The binder covered a patch of loops and strands, with an exposed tryptophan, and a neighbouring helical face of mixed acidic and hydrophobic residues. The target was a Bacteroidota protein annotated as bacteriocin-protection, YdeI or OmpD-associated, possibly just one domain of it.

Target sequence: MDYIVKNEKLVIQHIPGNGAWTYQLIIPNTKDIKGKWGELKVSGTIDDYEIKHKNLGPMKNSDKKMALNSDIRKSINKSGGDVVSVTLFLEKQNKINDTDEILECFRDAEVLEIFDKIDKSEQKLILMNIKKVATEDQKTEKILKAIVKLEKLKT

Starting design, a 66-residue helical minibinder: SAREYFEEFLSAPSPLSFLRALNRMRREGLEEEARALARYVAEELGIDFEDVPSFRDLMERILSSQ

Structure prediction before any mutation:
């Protein structure tokens, strides 16, 4: 078990007027943990609430952060200024390889309908170009380029 | 909802989840919330958001810096 923190007492940070970013934890001693954006996947607990398959952002020159959404705060009955016991460990990285996930990216960008209307051989080529690259960042770049191409095809 | 999209991104920050959150917010007309998320990410990564002409340019800078 490769613990980042174990039974660590942390104070919930409260940043008033910061919208969805209002409540967060700063995870100590994580500034130097190696990993690109999306590679630092963790599991563990915050008090009694189970954390599964969550990412820490690889923020430059600072300890990593984890947002405390409303589900977590309600479950543990705590808010800003409260102390929580935190246990987190690194787990194996997941990668995007699923056609359904690519199509959801097209839906988000409102290009799925036009993608479905183009020639089947062109559909296959677009999906192949995304799937054949090795890293999630490369796949994300190819998805972005495909979205731009598909946007140009809309009337 | 913008709060749901923000929280989903914050639970698993990555270039992909950022792209998805931005596009979902923009699809729903939540342009101010999309800009707030983009500014936050730029600041955390040391990118001057005032020098970023579009969300696409920000995505490209993020991906090139990884």
């Amino acid at each position: 078990m490769d613990y980042i923190v174990k039974n660590e007492k942390l104070v919930i940070q409260h940043i008033p007027g910061n919208g969805a970013w209002t409540y967060q934890l700063i995870i100590p001693n994580t500034k130097d943990i190696k990993g690109k954006w999306g590679e630092l996947k963790v599991s563990g607990t915050i008090d009694d609430y189970e954390i599964k398959h969550k990412n820490l952002g690889p923020m430059k020159n600072s300890d990593k952060k984890m947002a405390l959404n409303s589900d977590i705060r309600k479950s543990i009955n705590k808010s800003g200024g409260d102390v929580v016991s935190v246990t987190l460990f690194l787990e194996k990285q997941n990668k995007i390889n699923d056609t359904d996930e690519i199509l959801e990216c097209f839906r988000d960008a409102e290009v799925l309908e036009i993608f479905d209307k183009i020639d089947k051989s062109e559909q296959k080529l677009i999906l192949m170009n995304i799937k054949k690259v090795a890293t999630e960042d490369q796949k994300t770049e190819k998805i972005l380029k495909a979205i731009v191409k598909l946007e140009k095809l809309k009337t | 909802s913008a709060r749901e999209y923000f929280e989903e991104f914050l639970s698993a920050p990555s270039p992909l989840s950022f792209l998805r959150a931005l596009n979902r917010m923009r699809r729903e007309g939540l342009e101010e919330e999309a800009r707030a998320l983009a500014r936050y990410v730029a600041e955390e990564l040391g990118i001057d958001f005032e020098d970023v002409p579009s969300f696409r340019d920000l995505m490209e800078r993020i991906l090139s810096s990884q």

Nothing was measured: all structures and binding outcomes were computed. Each round mutated the parent, meaning the best binder up to that point.

## Round 1: positions 12 and 56

Ala12 to Glu came with Arg56 to Leu. The loop alanine had grazed the target's Asn55, while the helix 4 arginine lay against its Val148 and salt-bridged its Glu151. As a result of the pair, predicted affinity held, and the parent stayed. Leu56 met the target's Leu144 and Val148, perhaps offsetting the lost bridge, while Glu12 made only glancing contacts.

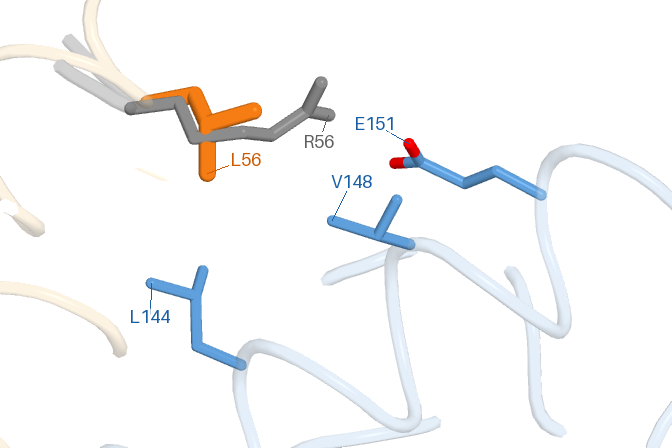
Arg56 to Leu near the target's Leu144, Val148 and Glu151, with the old side chain gray, the new one orange and target residues blue. These views use one predicted model apiece and draw its polar contacts as dashes; the text follows the consensus of the predictions, so the two can differ.

## Round 2: position 15

Pro15, early in helix 2 and resting on the target's Trp37, became Val. For predicted binding, this was harmful, and it was dropped. No reliable complex emerged. Proline's rigid ring may both start the helix and fit the tryptophan.

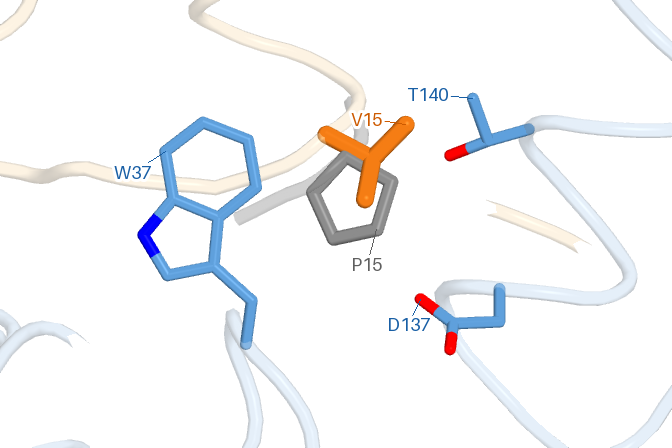
Pro15 to Val beside the target's Trp37, Asp137 and Thr140.

## Round 3: position 12

Ala12, only brushing the target's Asn55, became Ser. Modelled binding improved, making this the new parent. Ser12 touched the target's Lys54 and hydrogen-bonded to both the backbone and side chain of its Asn55. A short hydroxyl probably reached partners that the longer glutamate had not engaged.

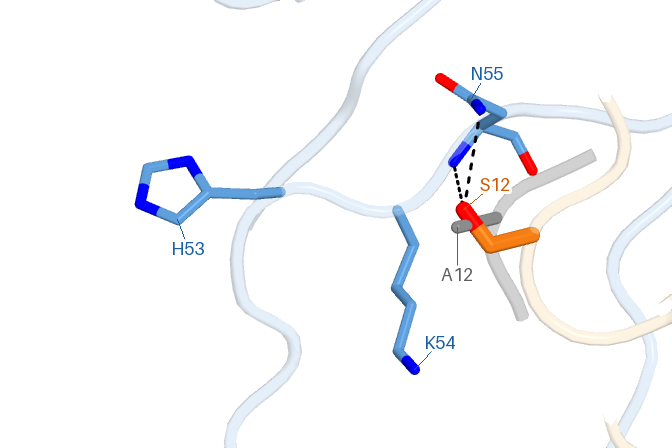
Ala12 to Ser with the target's His53, Lys54 and Asn55.

## Round 4: positions 24 and 27

Arg24 to Met and Arg27 to Lys changed helix 2. Both arginines had salt-bridged the target's Asp108, and Arg27 also touched its Glu110 and hydrogen-bonded to its Arg107 backbone. The predicted result was a large loss, and the pair was discarded. The binder could not be placed reliably. Methionine lacks charge and lysine lacks arginine's forked hydrogen bonding, so either could have contributed.

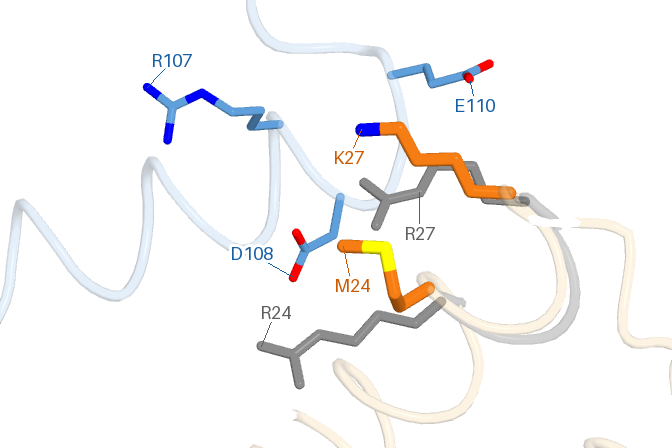
Arg24 to Met and Arg27 to Lys near the target's Arg107, Asp108 and Glu110.

## Round 5: position 24

Arg24 alone became Ile, replacing a salt-bridge partner of the target's Asp108. Probably this left the binder binding less tightly, by prediction, so the parent stayed. Ile24 still touched that aspartate but could not pair with it, suggesting that the charge mattered.

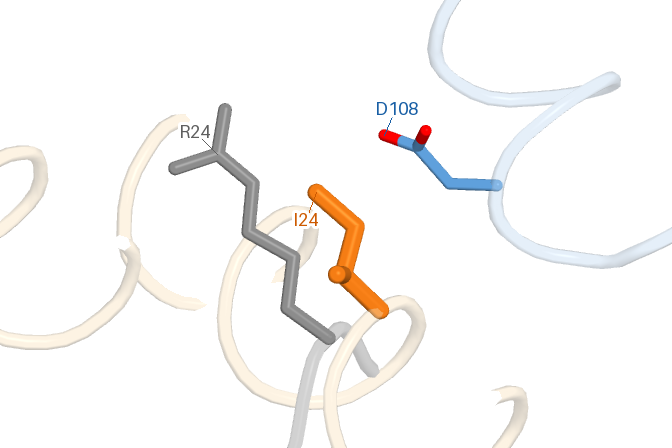
Arg24 to Ile beside the target's Asp108.

## Round 6: position 15

Pro15, against the target's Trp37, was changed to Leu. Predicted affinity fell sharply as a result, and the mutation was dropped. As with valine, no dependable pose appeared, so hydrophobicity alone apparently could not replace the ring.

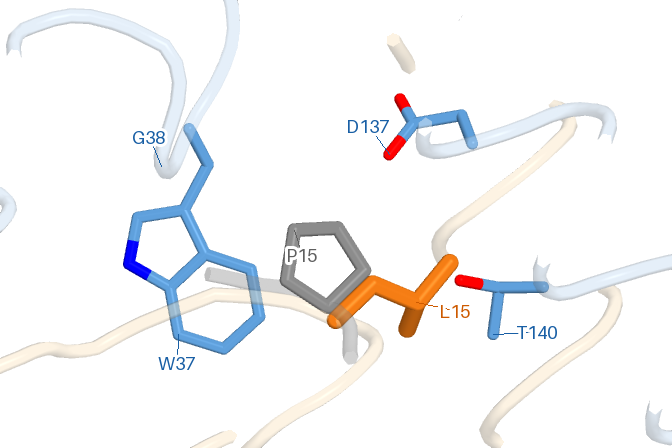
Pro15 to Leu among the target's Trp37, Gly38, Asp137 and Thr140.

## Round 7: positions 16 and 23

Leu16 to His and Asn23 to His altered helix 2, where the leucine had touched the target's Glu101 and the asparagine its Asp108 and Ala109. The pair was very harmful to computed binding and was not kept. Docking became uncertain. Either polar ring may have fitted poorly.

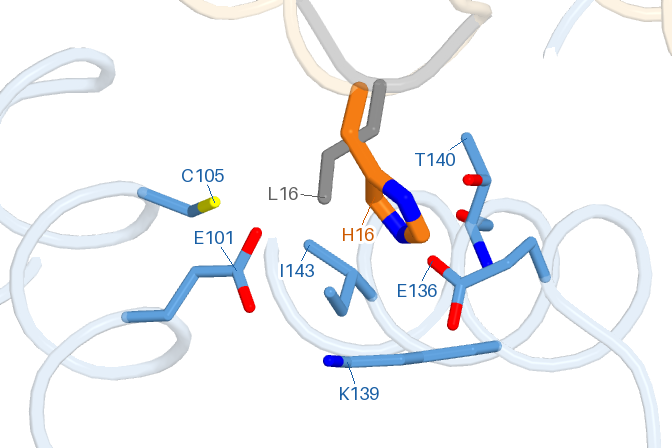
Leu16 to His, overlaid on the parent's pose, near the target's Glu101, Cys105, Glu136 and Ile143.

## Round 8: position 6

Phe6 in helix 1, lying against the target's Trp21, became Ile. Modelled binding held steady, and the parent was retained. Ile6 touched the target's Ala20 and Trp21, so an aliphatic side chain seemed sufficient.

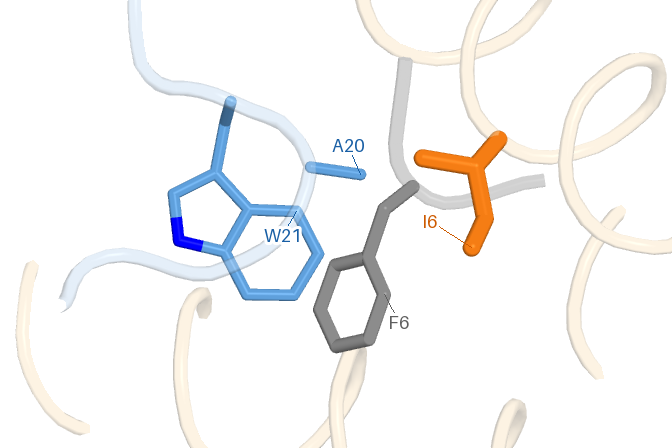
Phe6 to Ile with the target's Ala20 and Trp21.

## Round 9: positions 10 and 44

Leu10 to Phe accompanied Glu44 to Gln. The helix 1 leucine had touched the target's Thr22, and the helix 3 glutamate had salt-bridged its Lys65. The prediction was parity with the parent, which stayed. Phe10 met the target's Ala20 and Trp21, while Gln44 touched its Pro58 and made a backbone hydrogen bond with its Lys60, possibly compensating for the bridge.

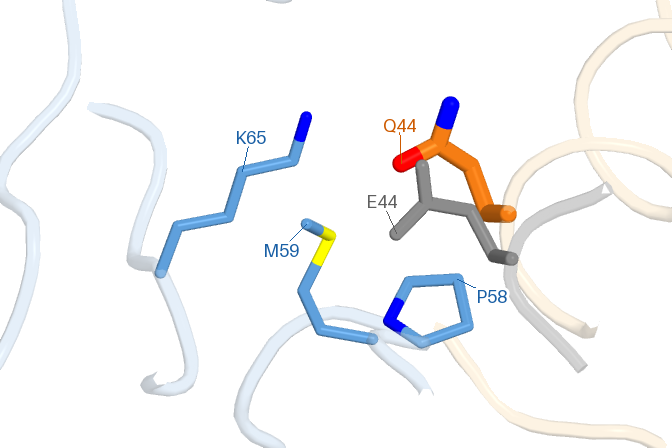
Glu44 to Gln near the target's Pro58, Met59 and Lys65.

## Round 10: position 59

Met59 in helix 4, which skimmed the target's Thr140 and Leu144, became Gln. This was predicted to leave the binder binding more tightly, and it became the parent. Gln59 settled against the target's Leu144, and binder Ser14 gained a hydrogen bond to its Glu136, though some contacts with its Trp37 went. The benefit may have come from this resettling, since the leucine contact hardly explains a preference for glutamine.

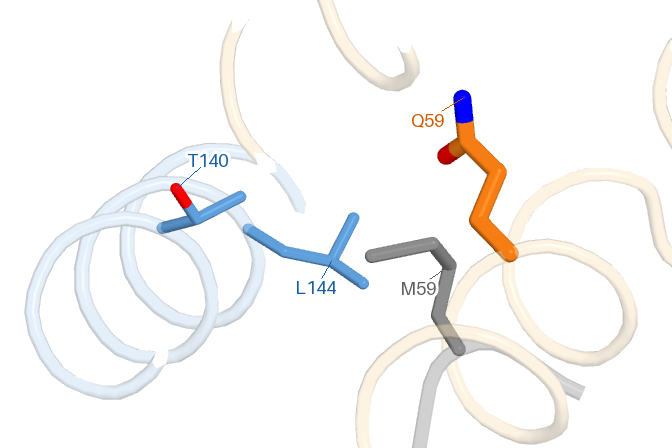
Met59 to Gln beside the target's Thr140 and Leu144.

## Round 11: position 45

Leu45 in helix 3, in contact with the target's Trp37 and Pro58, became Asn. Expected affinity decreased as a result, and the leucine stayed. Asn45 only grazed the tryptophan, and binder Ser12 lost its hydrogen bonds to the target's Asn55. Asparagine probably offered too little nonpolar length.

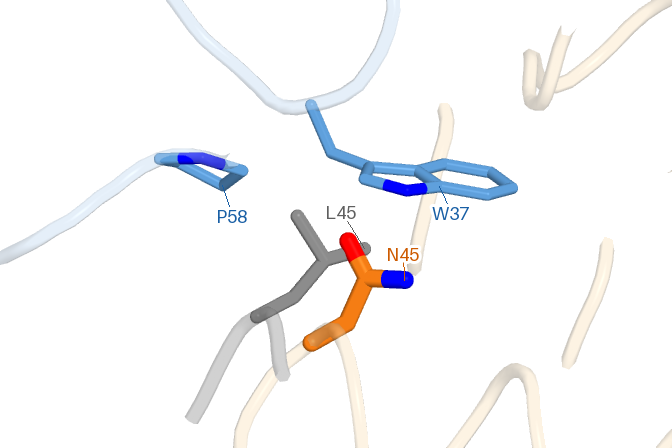
Leu45 to Asn with the target's Trp37 and Pro58.

## Round 12: positions 20 and 40

Arg20 to Leu came with Tyr40 to Phe. The helix 2 arginine had touched the target's Cys105 and salt-bridged its Asp108, and the helix 3 tyrosine had hydrogen-bonded to its Lys65. For predicted binding, the pair was very harmful and was discarded. No trustworthy complex formed. Each mutation removed a polar anchor, so their effects could not be separated.

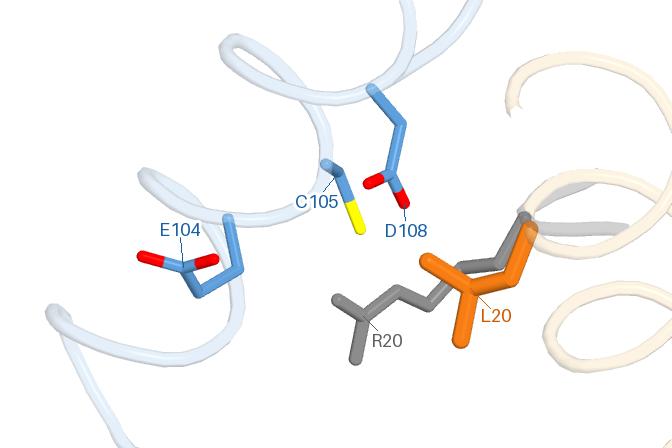
Arg20 to Leu, overlaid on the parent's pose, near the target's Glu104, Cys105 and Asp108.

## Round 13: positions 7 and 23

Glu7 to Ser was paired with Asn23 to Phe. The helix 1 glutamate had no consistent partner, while the asparagine touched the target's Asp108 and Ala109. Modelled binding deteriorated greatly, and the parent stayed. Ser7 remained unengaged, and Phe23 additionally reached the target's Leu144 and Ile147. However, the binder shifted, and its Glu44 lost the bridge to the target's Lys65. The bulky ring may have displaced it.

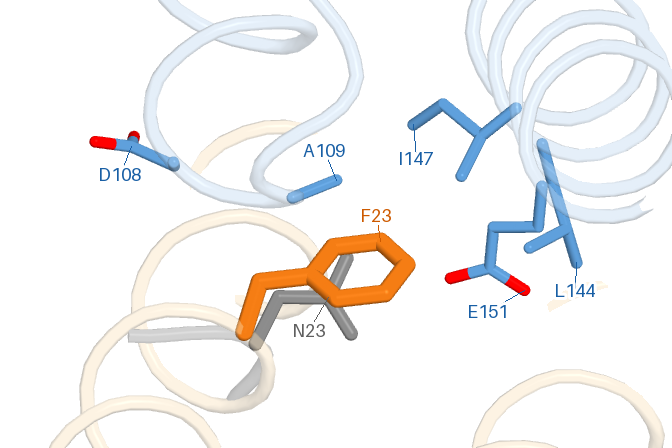
Asn23 to Phe, with the parent overlaid on the new pose, among the target's Asp108, Ala109, Leu144 and Ile147.

## Round 14: positions 27 and 66

Arg27 became Tyr and Gln66 became Arg. The arginine had engaged the target's Arg107, Asp108 and Glu110, and the terminal glutamine its Trp37. The computed result was a large loss, and neither was kept. The pose was unreliable. Losing Arg27's charge was a plausible cause, though it was never tested alone.

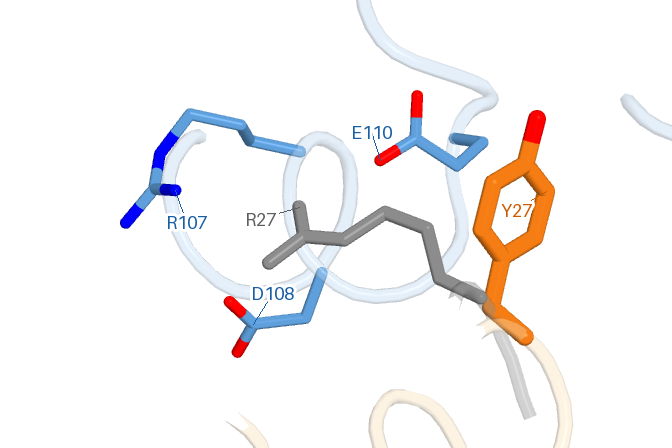
Arg27 to Tyr near the target's Arg107, Asp108 and Glu110.

## Round 15: position 41

Val41 in helix 3, pressed against the target's Trp37, became Gly. The prediction had the binder binding far less tightly, so valine stayed. No convincing placement was found. Glycine likely left a gap and loosened the helix.

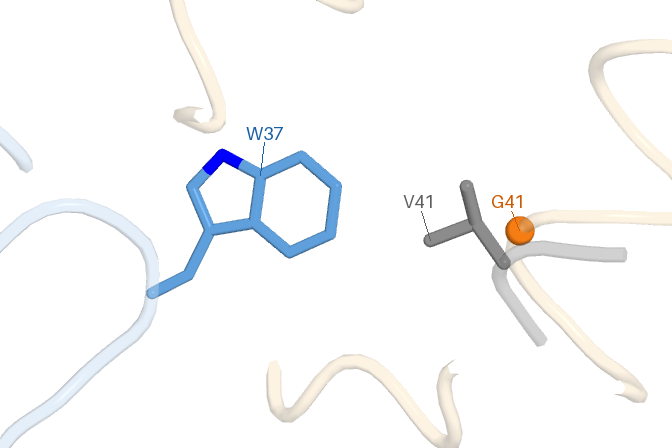
Val41 to Gly beside the target's Trp37.

## Round 16: position 15

Pro15 to Val was tried on the current parent, where the proline touched the target's Trp37, Asp137 and Thr140. As a result, predicted affinity dropped steeply, and proline stayed. The complex was again uncertain, consistent with a snug site that suited the compact ring.

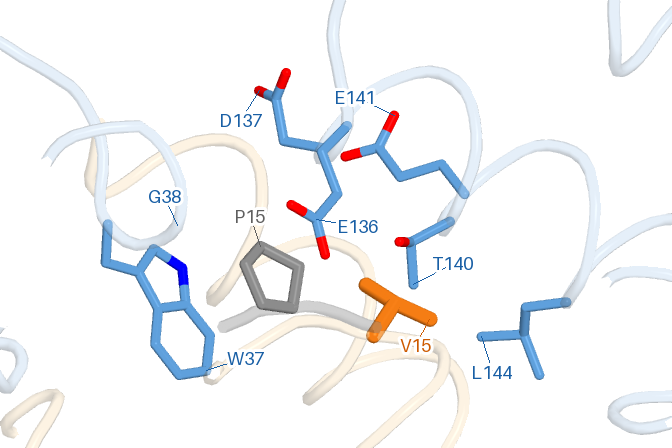
Pro15 to Val, overlaid on the parent's pose, near the target's Trp37, Asp137 and Thr140.

## Round 17: position 60

Glu60 in helix 4, just within reach of the target's Leu144, became Ile. This was inconsequential for modelled binding and was not carried forward. Ile60 made fuller contact with that leucine, but probably lay too near the rim to matter.

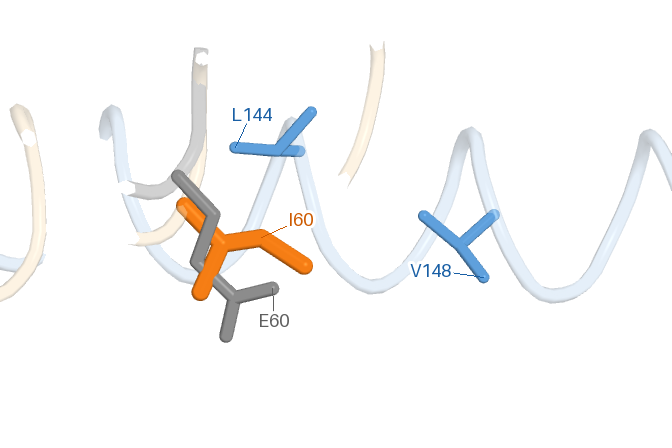
Glu60 to Ile near the target's Leu144 and Val148.

## Round 18: positions 22 and 45

Leu22 to Ser came with Leu45 to Arg. Leu22, in helix 2, had no regular target contact, while Leu45 touched the target's Trp37 and Pro58. Predicted binding improved over the parent, and both were kept. Ser22 remained unengaged, Arg45 preserved both contacts, and binder Leu63 reached the target's Leu144. Arginine's long stem may have supplied what asparagine lacked, but neither mutation could be credited alone.

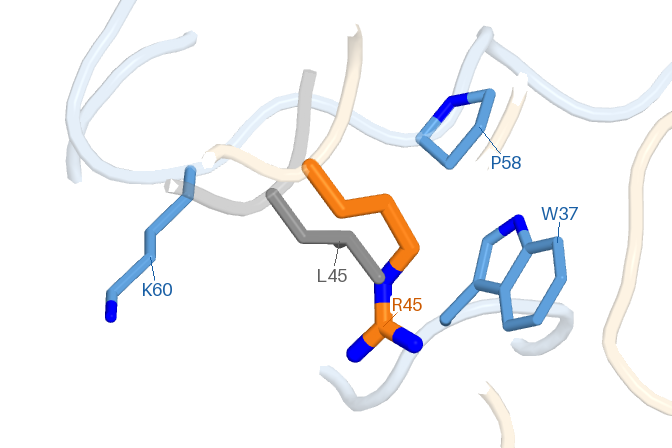
Leu45 to Arg with the target's Trp37, Pro58 and Lys60.

## The final design

The best design carried Ala12 to Ser, Leu22 to Ser, Leu45 to Arg and Met59 to Gln. It was predicted to bind far better than the start, with a confidently modelled interface.

Final sequence: SAREYFEEFLSSPSPLSFLRASNRMRREGLEEEARALARYVAEERGIDFEDVPSFRDLQERILSSQ

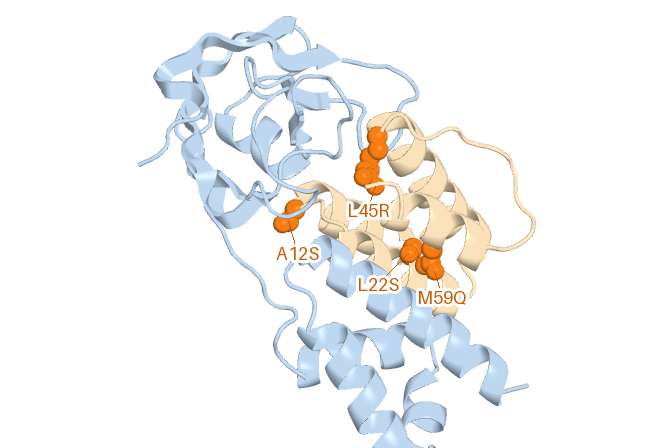
The whole final complex, with the target pale blue, the binder pale orange and side chains that differ from the start as orange spheres.

The predictions favored surrounding the target's Trp37 with binder Pro15, Val41 and a side chain with nonpolar reach at 45. Around the target's Asp108 they favored arginine at binder position 24, and probably at 20 and 27, which were changed only in pairs. Serine at binder position 12 suited the target's Asn55, and glutamine at 59 did well beside its Leu144. Binder positions 6 and 60, and apparently 10, 44 and 56, were more forgiving. The changes to avoid, on these predictions, were replacing Pro15, shrinking 41 or 45, stripping charge from the helix 2 arginines and, less certainly, putting a ring at 23.